Scientist: The target is a Rap1a immunity protein domain-containing protein from Yersiniaceae, possibly just one domain of it: MIKQVSFLAALLFSSMANAGFYSGSGLLAESGGYVKNKSGEATVAEALNGGMFMGYVAGVFDTYSMQGNRNICPAAGMSIGVAADAVMQYLNEHPEQLHYSAPSVIMLALSAAYPCVRH

The starting design is an 81-residue minibinder: GVLFDFDFSFSPEGLRERINALIEAEREALRTDPRSFGFYAGRLAYQLEVFLARLGSEEERRAFYDSLNEAGRAAYRRVAS

Co-folded model of the target and the binder:
């Protein structure tokens, strides 16, 4: 008998059903676990959420790159940690954009942090 | 070139296998390494969103969910309601 819904299954299926489910505000909330992970004091839930924050940023960027988008130009030394930090900083600096979908705000953040020169 | 080393198969079979494996591993992974589990789940979540958006019809999306193991189908039914 299933006493509780799998957290992973609920997350994965919820993310596809509604563009508003995983917004910039939800992403910002998960970034709190990312901060706790770096300090080494994360609870299980915070470690999970922080991992999900990093993983989602990586997944959005890799998918964007595979689709041939050229609006983000990583500098030498870009890592998932540096990208995650840039996204977190952007979310904190742009509270007016927290209602955007998480993929949209991630792409805005990375485009701002890693612009392509057009001259 | 994938910068963050995400080996995402775009085949429905490959995606189903990864999702089902993660669902079955969740209980133990949350006990032993919740950060890494979260990372793989987060990476997969967006790629699943893109894959499902490309299927074009509710029939195709439903068929994909019916192919998942029982735990995945139960979770989908709760979210979709």
């Amino acid at each position: 008998m299933i006493k509780q819904v799998s957290f992973l299954a609920a997350l994965l299926f919820s993310s596809m059903a509604n563009a508003g489910f995983y917004s910039g505000s939800g992403l910002l909330a998960e970034s709190g676990g990312y901060v706790k992970n770096k300090s080494g004091e994360a609870t299980v839930a915070e470690a999970l959420n922080g991992g999900m924050f990093m993983g989602y940023v990586a997944g959005v960027f890799d998918t964007y790159s595979m689709q041939g988008n050229r609006n983000i130009c990583p500098a030498a030394g870009m890592s998932i940690g540096v990208a995650a930090d840039a996204v977190m900083q952007y979310l904190n600096e742009h509270p007016e954009q927290l209602h955007y979908s998480a993929p949209s705000v991630i792409m805005l953040a990375l485009s701002a942090a890693y612009p392509c020169v057009r001259h | 070139g994938v910068l963050f080393d995400f080996d995402f198969s775009f085949s429905p079979e490959g995606l189903r296998e990864r999702i089902n494996a993660l669902i079955e591993a969740e209980r133990e992974a949350l006990r032993t390494d919740p950060r890494s589990f979260g990372f793989y789940a987060g990476r997969l979540a967006y790629q699943l969103e893109v894959f499902l958006a490309r299927l074009g019809s509710e029939e195709e999306r439903r068929a994909f969910y019916d192919s998942l193991n029982e735990a995945g189908r139960a979770a989908y039914r709760r979210v979709a309601s």

Where do they meet?

Colleague: Binder helix 2 lies against a largely helical target surface that includes Leu48, Gly51, Gly55, Tyr56 and Thr63. The binder's N-terminal loop reaches target Phe61, Met66 and Ile80, while its helices 1 and 4 meet the target's N-terminal stretch. These structures and all effects on binding are computed, not measured.

Scientist: Binder Tyr46, in helix 2, rests against target Tyr56, Val60, Thr63 and Pro103. How does Y46H change predicted affinity?

Colleague: Predicted affinity rises. His46 keeps those neighbours, adds target Gly59 and now hydrogen-bonds to Thr63, while binder Phe39 gains target Ile80. The smaller ring, with its polar nitrogens, probably suits a spot bordered by a hydroxyl. This candidate becomes the parent, the design that mutations are made on and compared with.

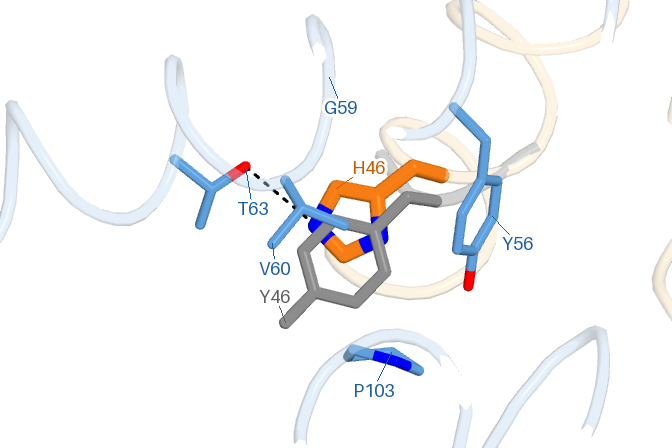
Y46H with target Tyr56, Gly59, Val60, Thr63 and Pro103; the old side chain is gray, the new one orange and the target's residues blue. Each close-up shows one of several predicted models, with close polar atoms joined by dashes; the text counts only contacts that most of the models share.

Scientist: Binder Gly38, in helix 2, shares a backbone hydrogen bond with target Met52. Verdict on G38A?

Colleague: Strongly detrimental, by prediction. Ala38 touches target Leu48 and Gly51, but the Met52 bond disappears, as does the backbone bond from binder Phe39 to target Gly51. Binder Pro34 also leaves target Val44 and Ala47. Even a methyl group seems to wedge the surfaces apart.

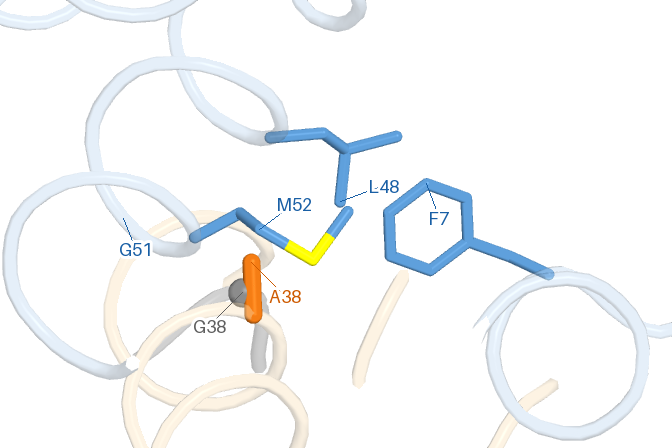
G38A with target Phe7, Leu48, Gly51 and Met52.

Scientist: Besides that backbone bond, binder Phe39 contacts target Met54, Gly55, Ala58 and Ile80. Predict what F39T does to target engagement.

Colleague: Probably much weaker engagement. No reliable bound arrangement emerges, so there are no new contacts to read. A short, polar threonine presumably cannot cover the nonpolar patch that the ring spans.

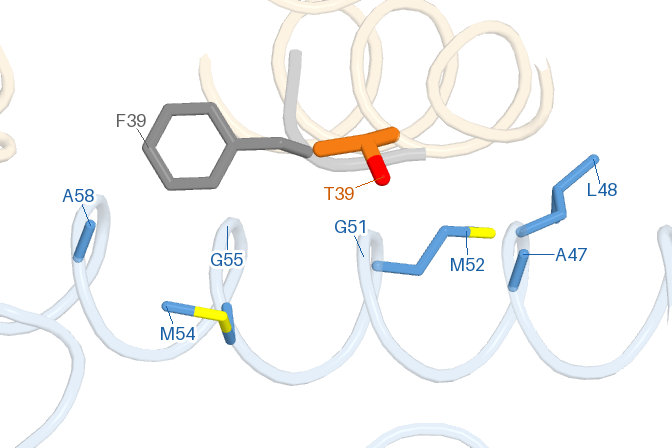
F39T laid onto the parent's pose, with target Gly51, Met54, Gly55 and Ala58.

Scientist: Binder Ala71, in helix 4, has no consistent contact with the target. Is binding lower or higher after A71D?

Colleague: Far lower, as modelled. Asp71 finds no steady partner either, yet the binder shifts. Its Gln47 gains a hydrogen bond to target Asp62, while its Gly38 loses the bond to target Met52 and its Pro34 loses packing. The effect looks indirect, and local contacts don't explain it.

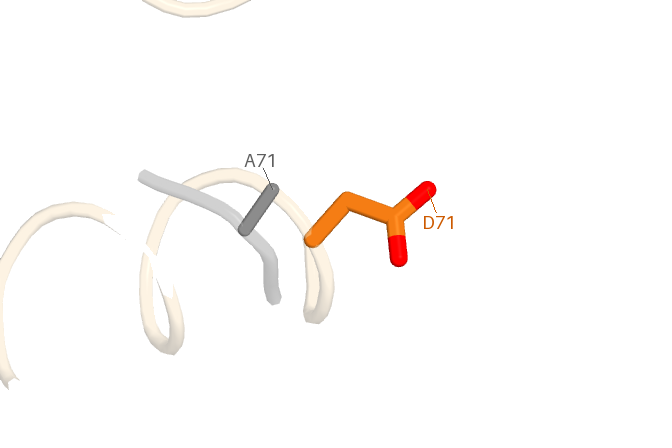
A71D, with no target residue near enough to draw.

Scientist: Binder Gly42, in helix 2, grazes target Met52, Gly55 and Tyr56. Can you tell me whether G42T damages the interface?

Colleague: Yes, predicted binding suffers badly, and the binder cannot be placed with confidence. Glycine lets helices approach closely, so I infer that a branched side chain has no room here.

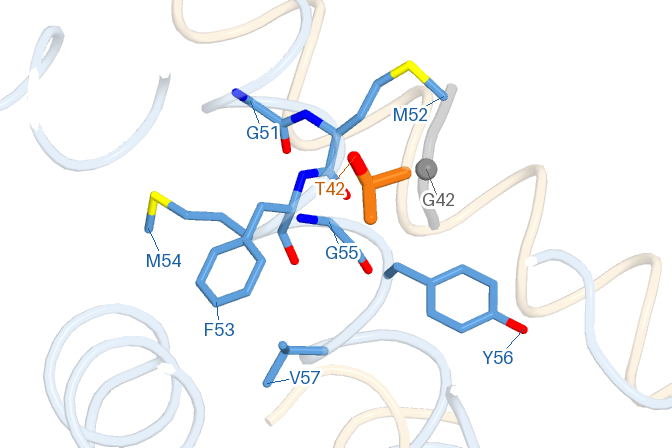
G42T laid onto the parent's pose, with target residues Gly51 through Val57.

Scientist: Binder Leu3, in the N-terminal loop, only brushes target Met78 and Ile80. Should L3Y be avoided?

Colleague: Yes, expected binding drops. Tyr3 makes no lasting contact. In the shifted pose, binder Leu48 gains target Leu12, but binder Phe39 loses target Ile80. The larger ring may unsettle nearby packing without contributing any itself.

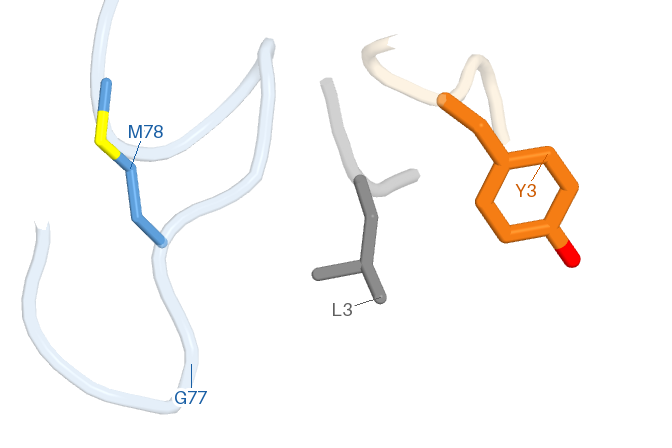
L3Y with target Gly77 and Met78.

Scientist: Binder Ala80, in helix 4, has no regular target partner. Describe the change in predicted affinity from A80F.

Colleague: Predicted affinity falls. Phe80 does reach target Phe13, Met16 and Ala17, and other binder residues gain contacts along that stretch. But the binder moves and its Phe39 loses target Ile80, so extra packing at the edge may come at the centre's expense.

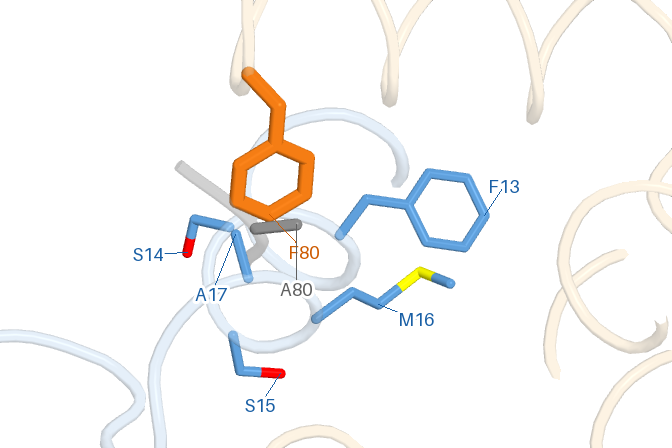
A80F with target Phe13, Met16 and Ala17, the parent laid onto the new pose.

Scientist: Binder His46 sits against target Tyr56, Gly59, Val60 and Pro103 and hydrogen-bonds to Thr63. Your verdict on H46L?

Colleague: Detrimental, in the prediction. Leu46 retains target Tyr56, Gly59 and Val60 but loses Pro103 and the Thr63 bond. The pose shifts, and binder Arg43 loses its salt bridge to target Asp62. With both leucine and tyrosine behind histidine, a compact hydrogen-bonding ring seems the better match.

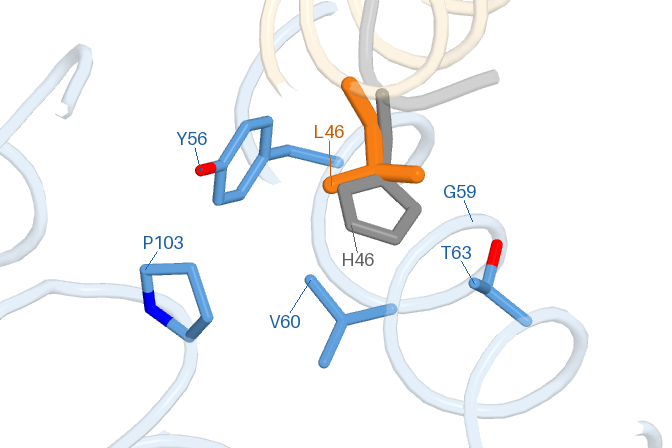
H46L with target Tyr56, Gly59, Val60, Thr63 and Pro103.

Scientist: Binder Phe37, in helix 2, leans on target Leu48. What do you predict for engagement after F37W?

Colleague: Probably no real change. Trp37 also meets target Leu48, and with a shift in pose binder Glu49 picks up target Gly20. The bigger ring apparently fits but adds little, so the parent keeps phenylalanine.

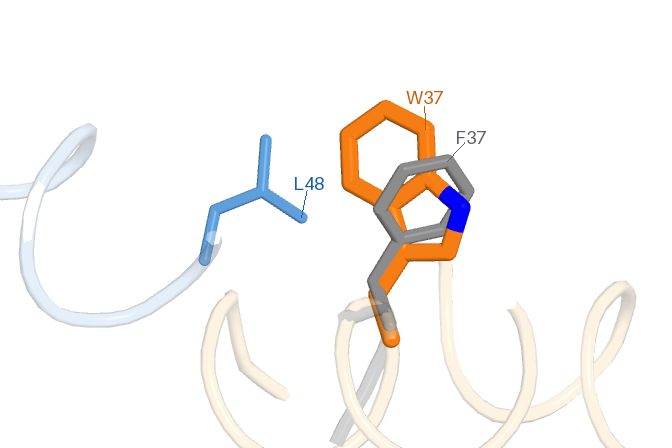
F37W with target Leu48.

Scientist: Binder Phe8, in the N-terminal loop, contacts target Asp62 and Met66. Does F8V leave binding lower or higher?

Colleague: Lower, as computed. Val8 keeps only target Met66, the pose shifts, and binder Phe39 parts from target Ile80. Valine is hydrophobic too, but probably lacks the reach to seat the loop as the ring does.

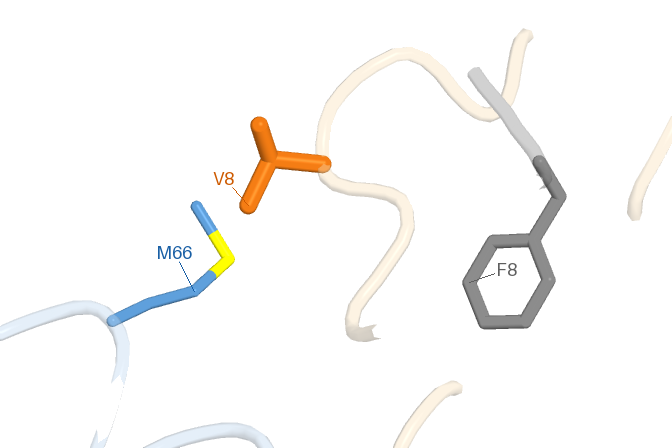
F8V with target Met66, the parent laid onto the new pose.

Scientist: Binder Val2, in the same loop, has no stable target contact. Would V2W harm the interface?

Colleague: Yes, binding is predicted to suffer. Trp2 settles against target Ser79 and Ile80, and the binder shifts. The contacts alone don't account for the decline.

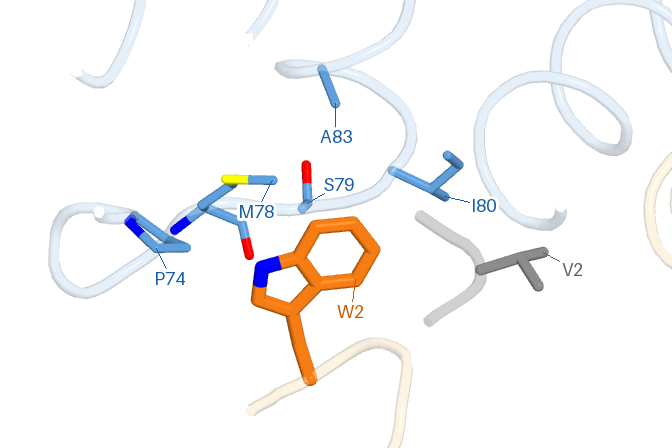
V2W with target Met78, Ser79 and Ile80, the parent laid onto the new pose.

Scientist: Back to binder Gly42, lightly touching target Met52, Gly55 and Tyr56. Is G42L one to avoid?

Colleague: Yes, predicted binding drops sharply, with no dependable pose. Leucine favors helices and is nonpolar, yet fares like threonine, which points to bulk as the likely problem.

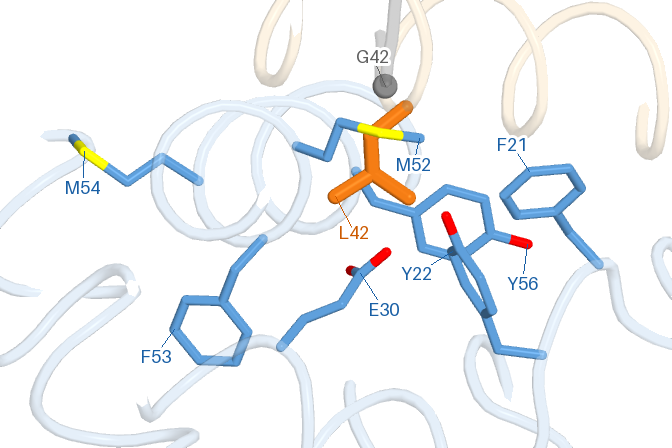
G42L laid onto the parent's pose, with target Phe21, Tyr22, Met52 and Tyr56.

Scientist: Binder Arg35, early in helix 2, lies against target Asn37. What happens to predicted affinity with R35T?

Colleague: It falls. Thr35 hydrogen-bonds to target Asn37, but the pose shifts. Despite gains near the target's N-terminus, binder Phe10 and Phe39 lose target Met66 and Ile80, respectively. The new bond apparently does not repay the lost packing.

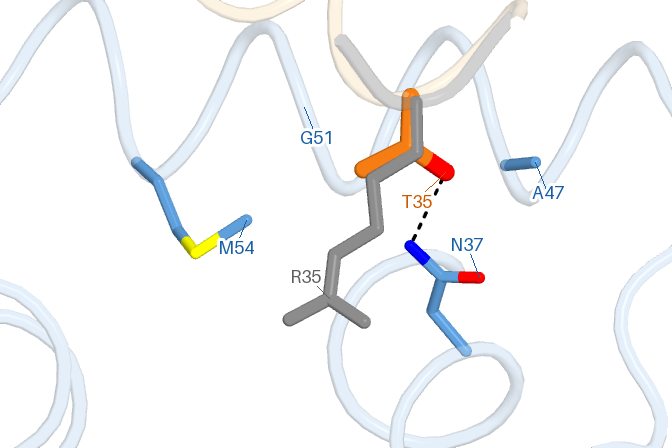
R35T with target Asn37, Ala47, Gly51 and Met54.

Scientist: Binder Ala45, in helix 2, touches target Phe21 and Tyr56. Verdict on A45H?

Colleague: Beneficial, by prediction. His45 contacts only target Tyr56, but the binder resettles and its Phe6 gains target Ala58, Met78 and Ser79. That loop packing may outweigh the losses, which include the hydrogen bonds from binder Gly38 to target Met52 and from binder Glu49 to target Tyr56. The parent is now Y46H+A45H.

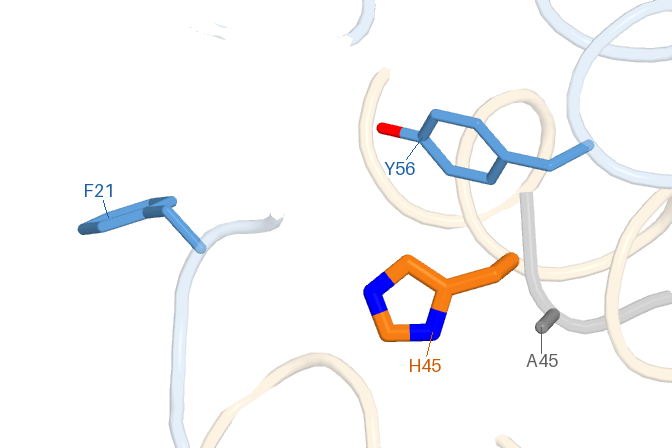
A45H with target Phe21 and Tyr56.

Scientist: In this parent, binder Gly42 still skims target Met52, Gly55 and Tyr56. Predict the consequence of G42N for engagement.

Colleague: Probably far weaker engagement, and no trustworthy placement emerges. Asparagine joins threonine and leucine, suggesting that this gap is too narrow whatever the side chain's polarity.

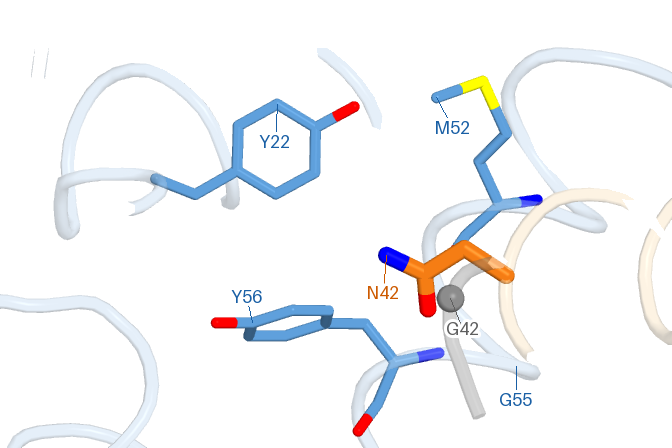
G42N laid onto the parent's pose, with target Tyr22, Met52, Gly55 and Tyr56.

Scientist: Binder Leu30, in helix 1, just reaches target Ser6. Is binding lower or higher with L30Q?

Colleague: Neither; predicted binding is essentially the same. Gln30 grazes target Ala10, and binder Gly38 regains its backbone bond to target Met52. The position seems too peripheral for this swap to matter, and the parent retains leucine.

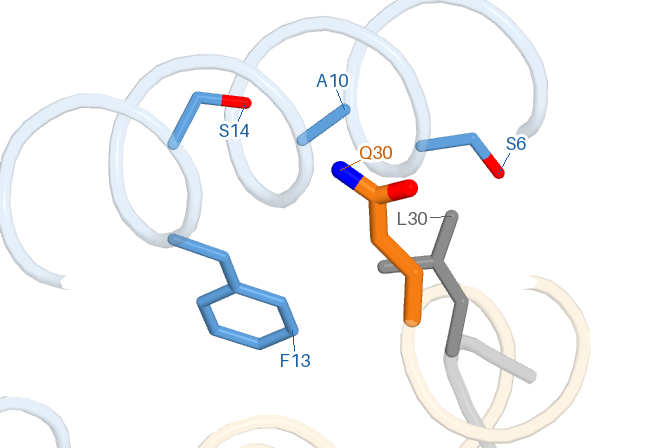
L30Q with target Ser6, Ala10, Phe13 and Ser14.

Scientist: Binder Arg35 now contacts target Asn37 and Ala47. Can you say whether R35V damages the interface?

Colleague: Yes, modelled binding suffers. Val35 keeps only target Ala47, and the binder adopts a different pose. Valine and threonine are both short and beta-branched, so arginine's reach or its greater ease in a helix may be what counts.

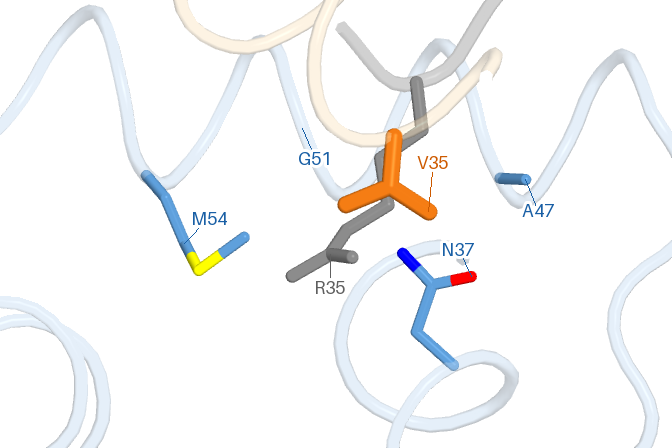
R35V with target Asn37, Ala47, Gly51 and Met54.

Scientist: Beside it, binder Pro34 nestles against target Val44 and Ala47. Should P34V be avoided?

Colleague: Yes, computed binding drops. Val34 moves to target Leu48. Helix 2 gains some contacts in the shift, but binder Phe6 loses target Ala58, Phe61 and Met78. Proline's rigid ring may set an orientation that also seats the loop.

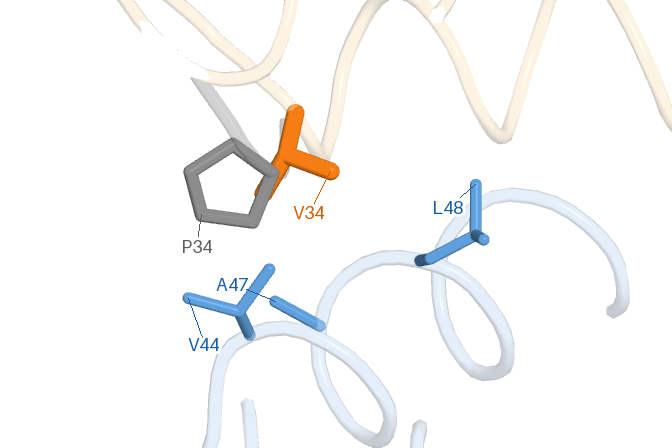
P34V with target Val44, Ala47 and Leu48, the parent laid onto the new pose.

Scientist: Binder Ala41, in helix 2, makes no persistent target contact. Describe how predicted affinity responds to A41F.

Colleague: It falls steeply. Phe41 reaches target Met52, but with the binder in a different pose. The ring probably cannot fit within the parent's close approach to the target.

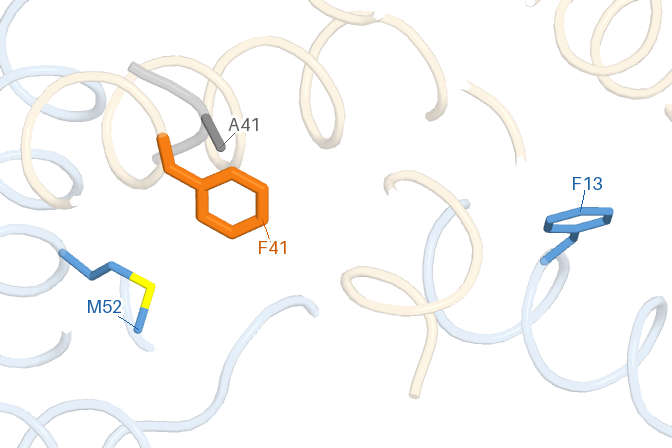
A41F with target Phe13 and Met52.

Scientist: Which design is best overall?

Colleague: Y46H+A45H, which is predicted to bind far better than the starting design and has a confidently modelled interface: GVLFDFDFSFSPEGLRERINALIEAEREALRTDPRSFGFYAGRLHHQLEVFLARLGSEEERRAFYDSLNEAGRAAYRRVAS

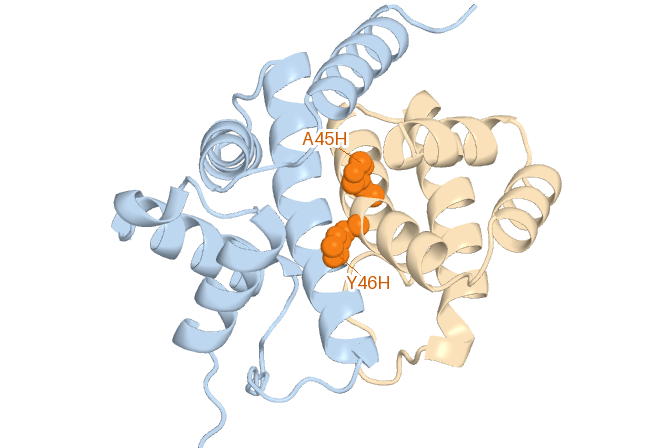
The final complex, with the target pale blue, the binder pale orange and the Y46H+A45H side chains as orange spheres.

Scientist: So what does this target want from a binder?

Colleague: The predictions favor a helix lying close over target Gly51, Gly55 and Gly59, with glycine at binder positions 38 and 42 and a small residue at 41. Binder Phe39 supplies an aromatic ring for target Met54 and Ile80. Histidine is favored at binder position 45, against target Tyr56, and at 46, beside target Thr63, although that last contact is packing rather than a hydrogen bond in the final model.

Early in that helix, the predictions favor the binder's rigid Pro34 and long Arg35, with either phenylalanine or tryptophan at 37. In the loop, binder Phe6, Phe8 and Phe10 cover a largely hydrophobic surface including target Phe61, Met66 and Met78, though only Phe8 is probed by mutation. Binder Arg18, Arg43 and Gln47 offer charged or polar partners to target Asp62, a role inferred from the modelled contacts.

The predictions argue against adding bulk at binder positions 38, 41 and 42, shortening the side chains at 8, 35 and 39, or placing aspartate at 71. They also disfavor large aromatics at binder positions 2, 3 and 80, even where these make new contacts.